Q: The target is a bacterial Fis family transcriptional regulator, possibly just one domain of it: MRWENLFADLAAQQEQLEREERRLEVAEHTRAERGQVHLLARLVAAEGGPLRLRVAGVGRVEGLLRDTGTDWLLLDHGGTLSGRGRELLVPLDAVAAVEGLPIRAATEREAGRRLGLTSALRAVSRDRAAVRVHDRWGDHLSGTIDAVLADHLELTRHADDAPRRAEEVRGRVSLPYGAVAMVRRL

The starting design is a 94-residue minibinder: MSEKVLKLAKLLAEFEEEFRAWVENSDYSEEKKKEFLERLEKFLEAAEEVLYEMAKNGYVKSKIKKKFYSLFYDAISEVPFGFDFLLEVRGYLN

Co-folded model of the target and the binder:
């Protein structure tokens, strides 16, 4: 049986593994060092693994953590039977809670230089990706990001078979970054 | 055997049992049930690699861990209890 053979093999290796685990655990943290741990450092250490978030105005969001910037994270929320590569870009100040975050925090050397939210948004805009932008109050808008400016983005909404309306009908919205809860790439 | 590695292996065996029961009791076609079970097998192969790496080396290389999480997530995409298992498994892998 799969599990019986596996347990037997693991038992044969048990003594070496237990010694190394104890050594590693003792070396990682003191209580004083835990008082200086930042959330961003723990997110960097968690890249590639699962997270469950609570996001303001959106609710529960879960997926694999693909990337972390100075003030944002990127989740992969694709399913195997449908929509793959669905990327969720979430500003960190929109995150109310994180589940599934491991204890380890990245060092400054491991973290390296990281890009800010505007750099991530400019990459999305450069690709001309269709997006859904969720605000922090339960609404969302779909379109293409036309500009990423100092403190806001501009979203041109998708035309619905390009109605020929008066110029007073606006398909463009300006969103301060503080209003953005999540950007879903469609 | 390391207490942590053994607990992880038991958790993964529990997940397999619950997954197979969920598939058997589902309303999906036989073709879809086969697809679910094929994904389960790919995941279990990756899970064995993770367990052996932990037992042998005391840690799991980043590439192996990321492959494991990707296959696990793919397997559970339709499974209502699946992400809770994935988060619990995360706790053992650090």

Where do they meet?

A: The site has two parts. Binder helices 1 and 2 lie against a helical stretch of the target, where hydrophobic W3, L6, F7 and L10 are flanked by charged R2 and D9. Binder helices 3 and 4 cover the target's strands around P50, R52, E62 and G63, beside a loop carrying G79 to L81. The structures and outcomes here are all computed, with nothing measured in an assay.

Q: Each round mutates the template, the best design so far. What does D74N in helix 3 do?

A: Predicted affinity holds steady. Aspartate and asparagine both just graze target T80, so the charge seems unimportant. Binder S77 gains a hydrogen bond to the backbone of target G79, but the template stays.

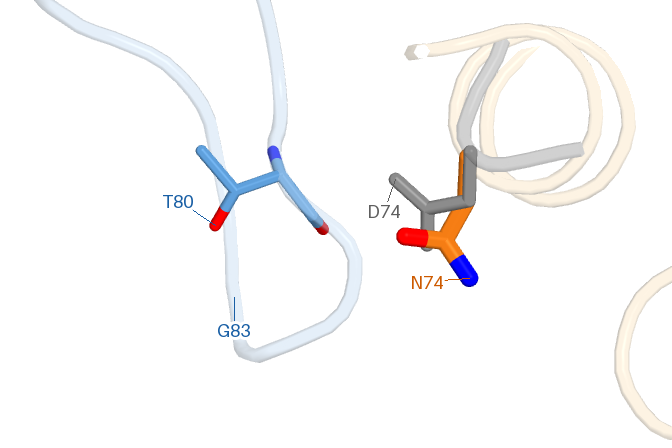
D74N near target T80 and G83, with the old side chain gray, the new one orange and target residues blue. These views use one predicted model apiece and draw its polar contacts as dashes; the text counts only contacts that most of the models share.

Q: And Y52K in helix 2?

A: It ranks about the same and is not kept. Tyrosine rests against target L6 and D9 and hydrogen-bonds to D9, while lysine keeps only L6. New contacts from binder E48 and L51 to target L6 and L10 may compensate.

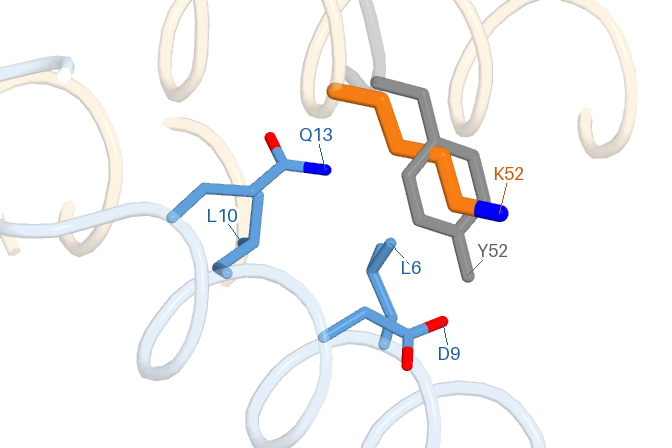
Y52K with target L6, D9, L10 and Q13.

Q: What about F36Y, in the same helix?

A: The ranking hardly moves, so the template stands. Either ring lies against target L81, and the added hydroxyl finds no partner on the target.

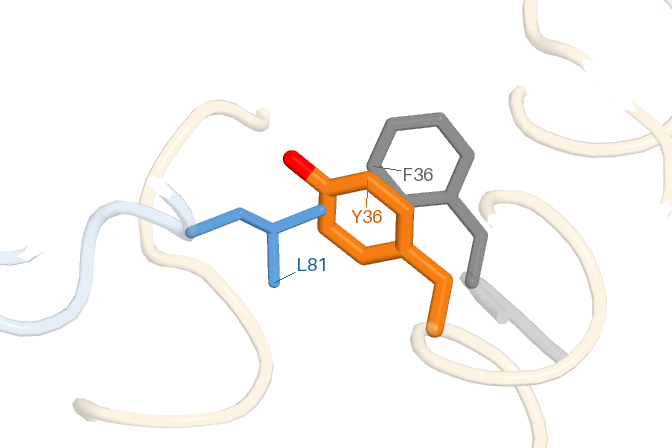
F36Y beside target L81.

Q: How does A9L in helix 1 fare?

A: It is a comparable predicted binder and is not adopted. Alanine touches target F7, whereas leucine also reaches W3 and L6. Extra hydrophobic contact does not automatically improve a design.

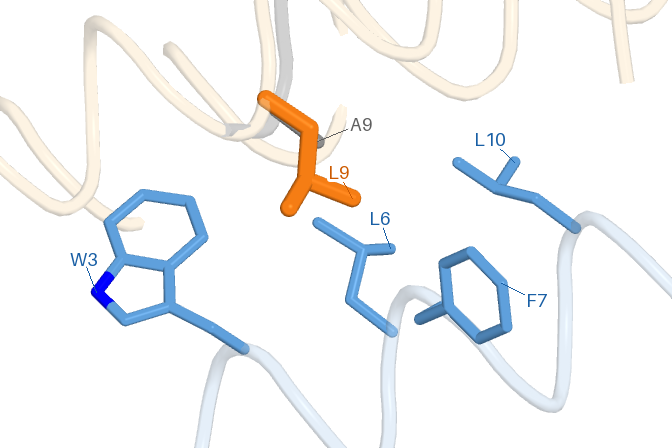
A9L among target W3, L6, F7 and L10.

Q: What happens with F83Y in helix 4?

A: Predicted affinity falls sharply. Phenylalanine nestles among target P50, L51, R52, E62 and G63, but the tyrosine variant cannot be placed reliably on the target. The hydroxyl may crowd this spot or be buried without a partner. F83 stays.

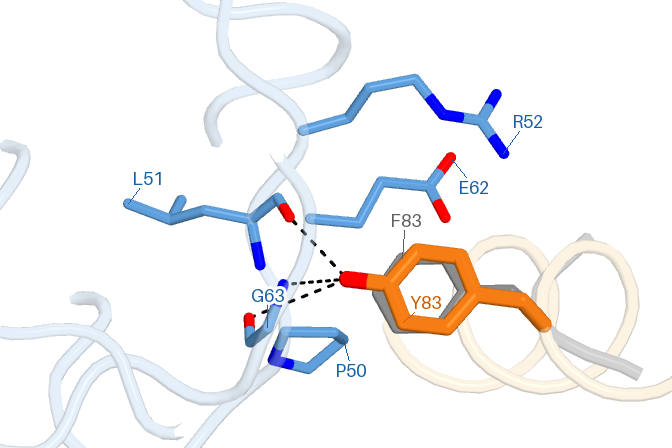
F83Y with target P50, L51, R52, E62 and G63.

Q: And Y73H in helix 3?

A: This ranks better and becomes the template. Tyrosine lies across target G63, L64 and G78. Histidine keeps L64, meets D76 and hydrogen-bonds to the backbone of target H77. The smaller polar ring probably suits that exposed backbone, outweighing binder F83's lost contact with target R52.

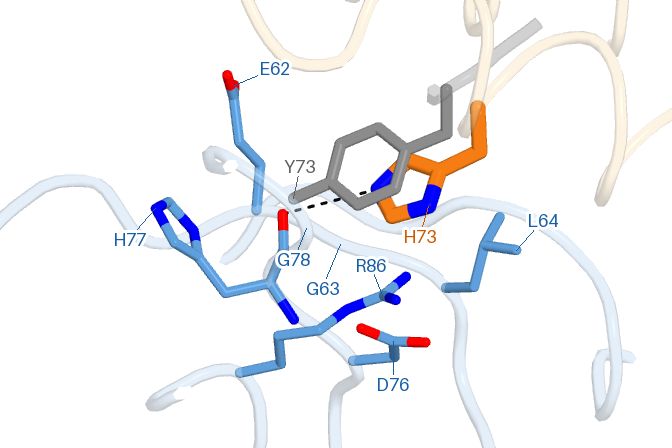
Y73H with target G63, L64, D76, H77 and G78.

Q: What does F83W do on this template?

A: It makes a poorer predicted binder and is dropped. Tryptophan retains target P50, E62 and G63 but loses L51, suggesting that the larger ring cannot settle as snugly as phenylalanine.

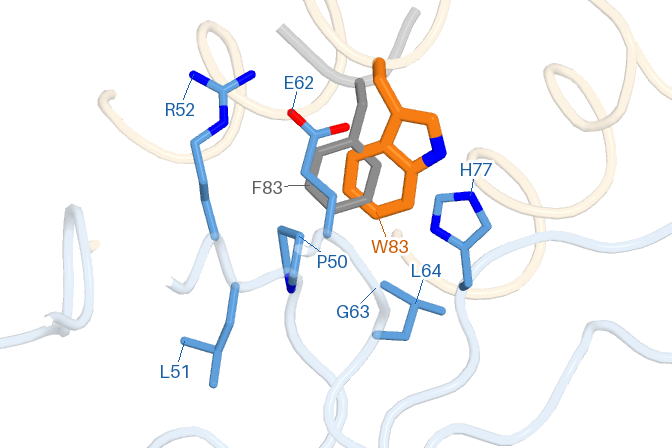
F83W with target P50, L51, E62 and G63.

Q: Suppose A13K, F43V, S70E and S77T come together?

A: Predicted affinity rises, and all four enter the template. In helix 1, K13 extends alanine's contact with target W3 to F7, plausibly by laying its hydrocarbon stem along the rings. In helix 3, S70 only brushes target L64, whereas E70 forms a salt bridge with target R66. In the following loop, threonine firms up serine's faint contact with target G79. Binder position 43 has no lasting target contact either way. No single mutation can be given the credit.

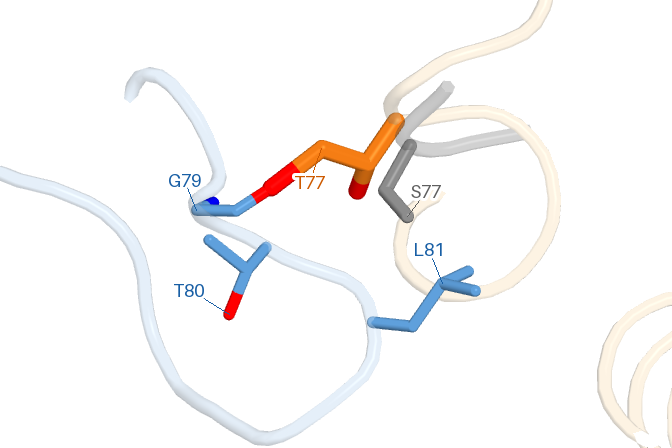
S77T beside target G79, T80 and L81.

Q: How about K10W, K13M, E16Y and F83R?

A: The variant ranks far worse and is discarded. In the template, binder K10, K13 and E16 cover target W3 and F7, with E16 hydrogen-bonding to W3, while F83 sits on the strands. No dependable pose emerges for the variant, so its contacts are unknown. Putting a charge in place of F83 is a plausible cause, but the helix 1 mutations may contribute.

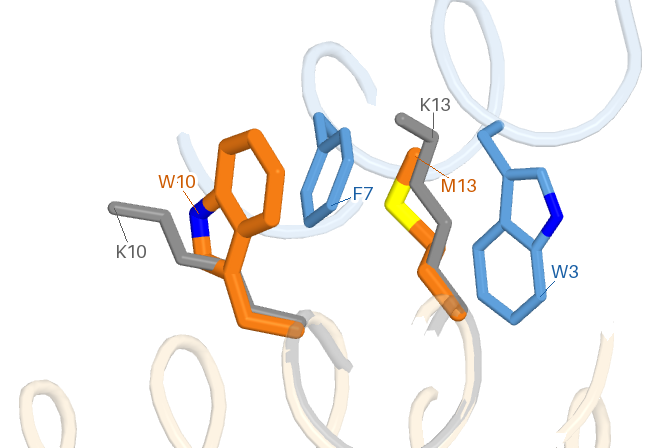
K10W and K13M near target W3 and F7, with the variant laid onto the earlier design's pose.

Q: And K13A, R39K, E48A and Y52Q?

A: Predicted affinity is little changed, and the template stays. Binder position 13 goes from covering target W3 and F7 to skimming W3. Position 39 lets go of target L81, position 48 loses its salt bridge to target R2, and position 52 leaves target L6 and D9. The contacts do not explain why these losses cost so little.

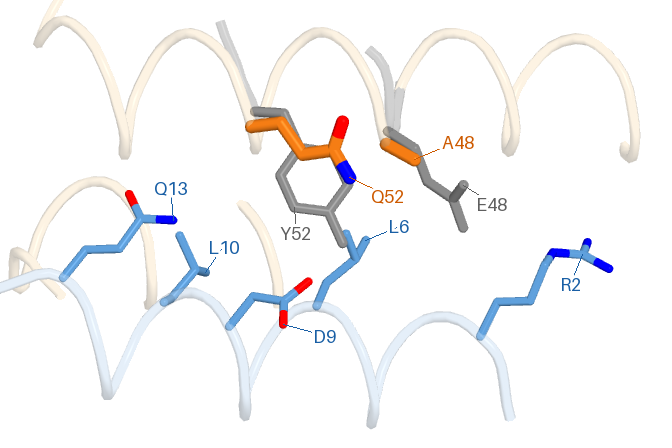
Y52Q and E48A with target R2, L6, D9, L10 and Q13.

Q: What about E78Q, in the loop after helix 3?

A: It ranks level with the template and is left out. Neither side chain holds a stable contact with the target here, so removing the charge presumably disturbs little.

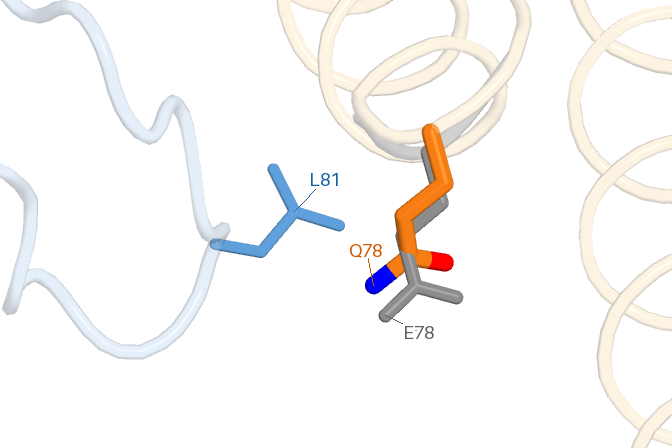
E78Q near target L81.

Q: What does L87K in helix 4 do?

A: It is a far poorer predicted binder, so L87 stays. Leucine lies against target P50, L51 and R52, while lysine finds no lasting contact and the whole binder shifts. Binder Y69 leaves target G49 and P50, and the bridge from binder E70 to target R66 breaks. New contacts with target E47, R109 and E110 do not make up for this. A positive charge probably fits badly on a nonpolar patch beside target R52.

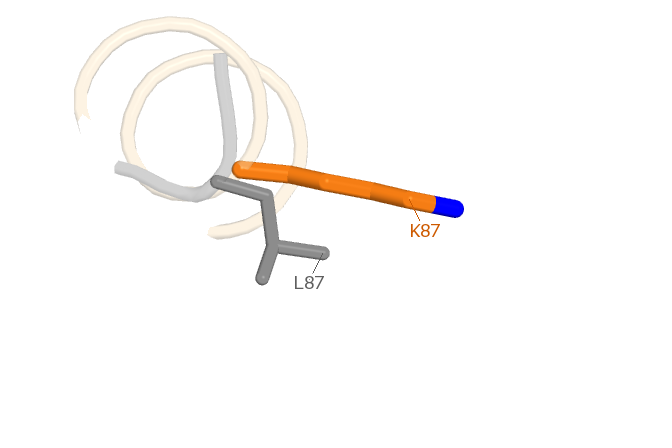
L87K with the old binder laid onto the new pose and no target residue close enough to draw.

Q: And R90A, a turn further along?

A: Predicted affinity rises, making this the template. Arginine touches target P50 and P102 and hydrogen-bonds to the backbones of P50 and G100. Alanine simply rests on P50, and binder K66 regains a contact with target G48. A small side chain may let the surfaces settle together, and arginine's hydrogen bonds may not repay the cost of immobilizing it and stripping away its water.

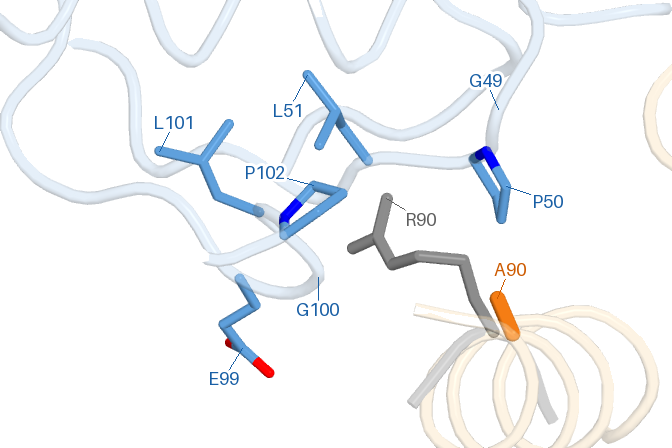
R90A with target G49, P50, G100 and P102.

Q: What comes of V5T, L44E, F83Y and A90I?

A: Together they rank far worse, and none is kept. Binder V5 contacts target L10, and L44 contacts target R2 and W3, but their polar replacements lose that hold. Binder Y83 misses target L51, while I90 reaches target G100 as well as P50. F83Y is a suspect because it does badly alone, though this round cannot apportion the loss.

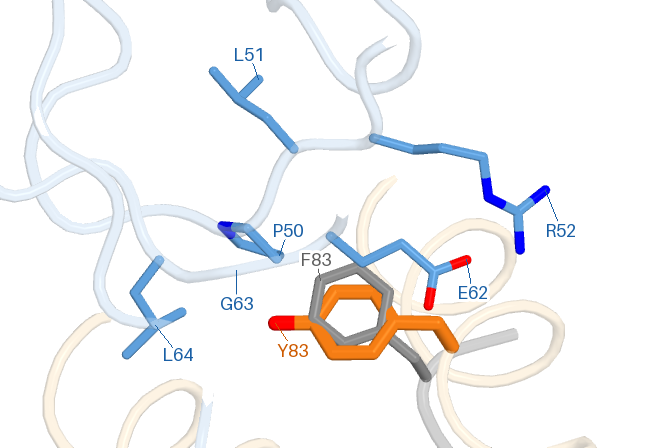
F83Y with target P50, L51, R52, E62, G63 and L64.

Q: How does Y52K behave on the current template?

A: Again predicted affinity barely moves, and tyrosine stays. Lysine keeps target L6 and this time replaces the hydrogen bond to target D9 with a salt bridge. Binder helix 1 loses some packing against target W3, F7 and L10, which may offset any benefit from the charge pair.

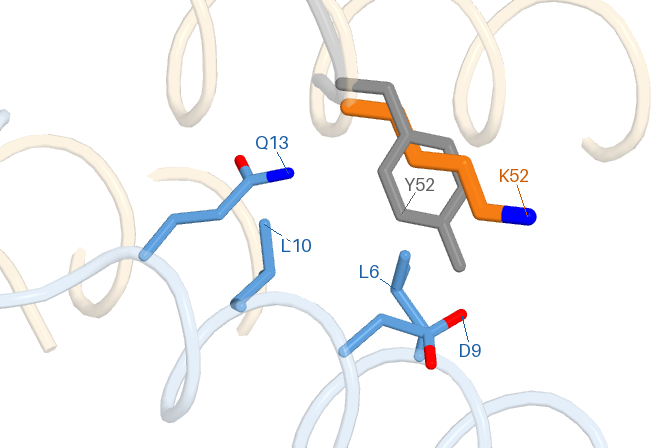
Y52K beside target L6, D9, L10 and Q13.

Q: And K13F in helix 1?

A: It is about as good a predicted binder, so the template is unchanged. Lysine spans target W3 and F7, whereas phenylalanine meets only W3. An aromatic ring offers no evident advantage here, despite its aromatic neighbours.

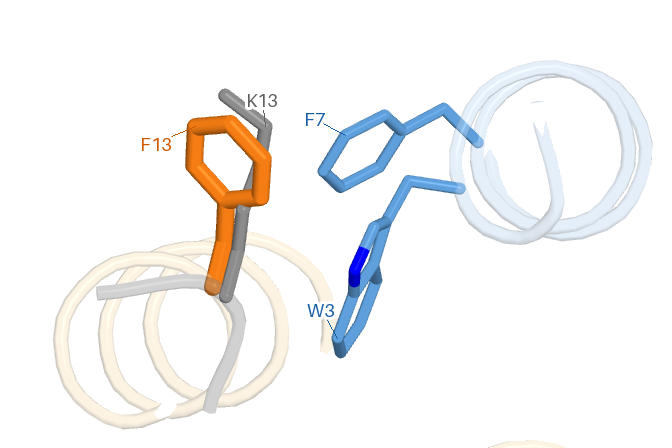
K13F with target W3 and F7.

Q: What about R39K, Y52R, T77Q and F83I?

A: Predicted affinity falls, and the set is dropped. Binder position 39 loses a faint touch on target L81. At position 52, arginine keeps target L6 and D9 and turns the hydrogen bond into a salt bridge. Q77 only skims target H77 to T80, where threonine sits against G79. I83 retains target E62 but loses P50, L51 and G63. Losing the flat ring is the likeliest cause, although it is not isolated here.

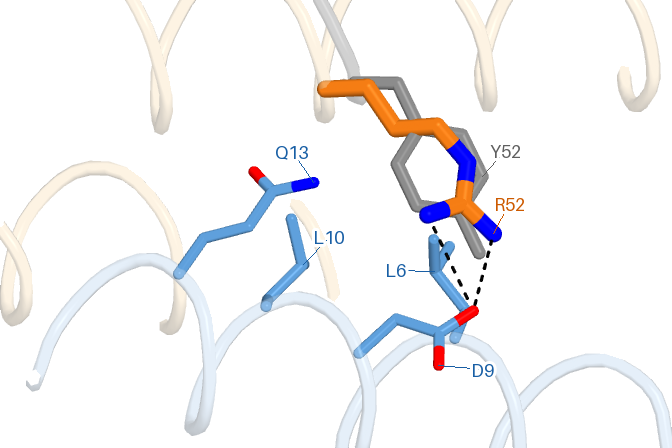
Y52R with target L6, D9, L10 and Q13.

Q: Which design ranks best overall?

A: The template carrying A13K, F43V, S70E, Y73H, S77T and R90A. It ranks far better than the start, and its interface is predicted with confidence.

Its sequence is: MSEKVLKLAKLLKEFEEEFRAWVENSDYSEEKKKEFLERLEKVLEAAEEVLYEMAKNGYVKSKIKKKFYELFHDAITEVPFGFDFLLEVAGYLN

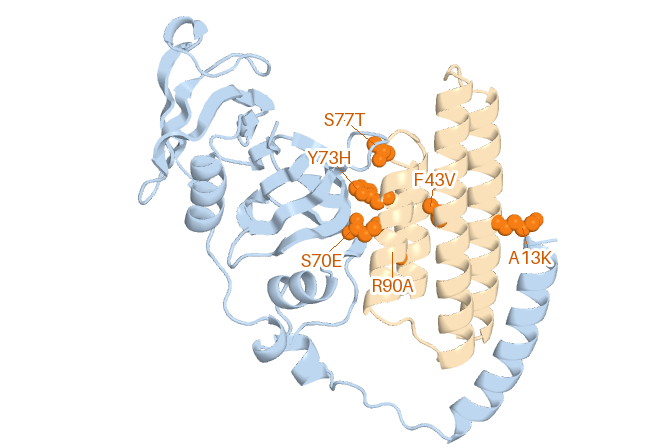
The final complex, with the target pale blue, the binder pale orange and side chains that differ from the start as orange spheres.

Q: What does this target want from a binder?

A: The predictions favor a close hydrophobic fit between binder helix 4 and the strands around target P50, with phenylalanine at 83, leucine at 87 and a small alanine rather than arginine at 90. In helix 3, they favor histidine at 73, which can hydrogen-bond to the target's backbone. Binder E70 facing target R66, T77 against target G79 and K13 over target W3 and F7 are supported only as a group, together with V43.

Along the target's helix, binder positions 9, 13 and 52 tolerate varied side chains, and added contacts or charge pairs there do not by themselves raise predicted affinity. Keeping binder V5 and L44 hydrophobic looks prudent, though that rests on one combined round. Above all, the predictions argue against a hydroxyl or a larger ring at 83 and a positive charge at 87.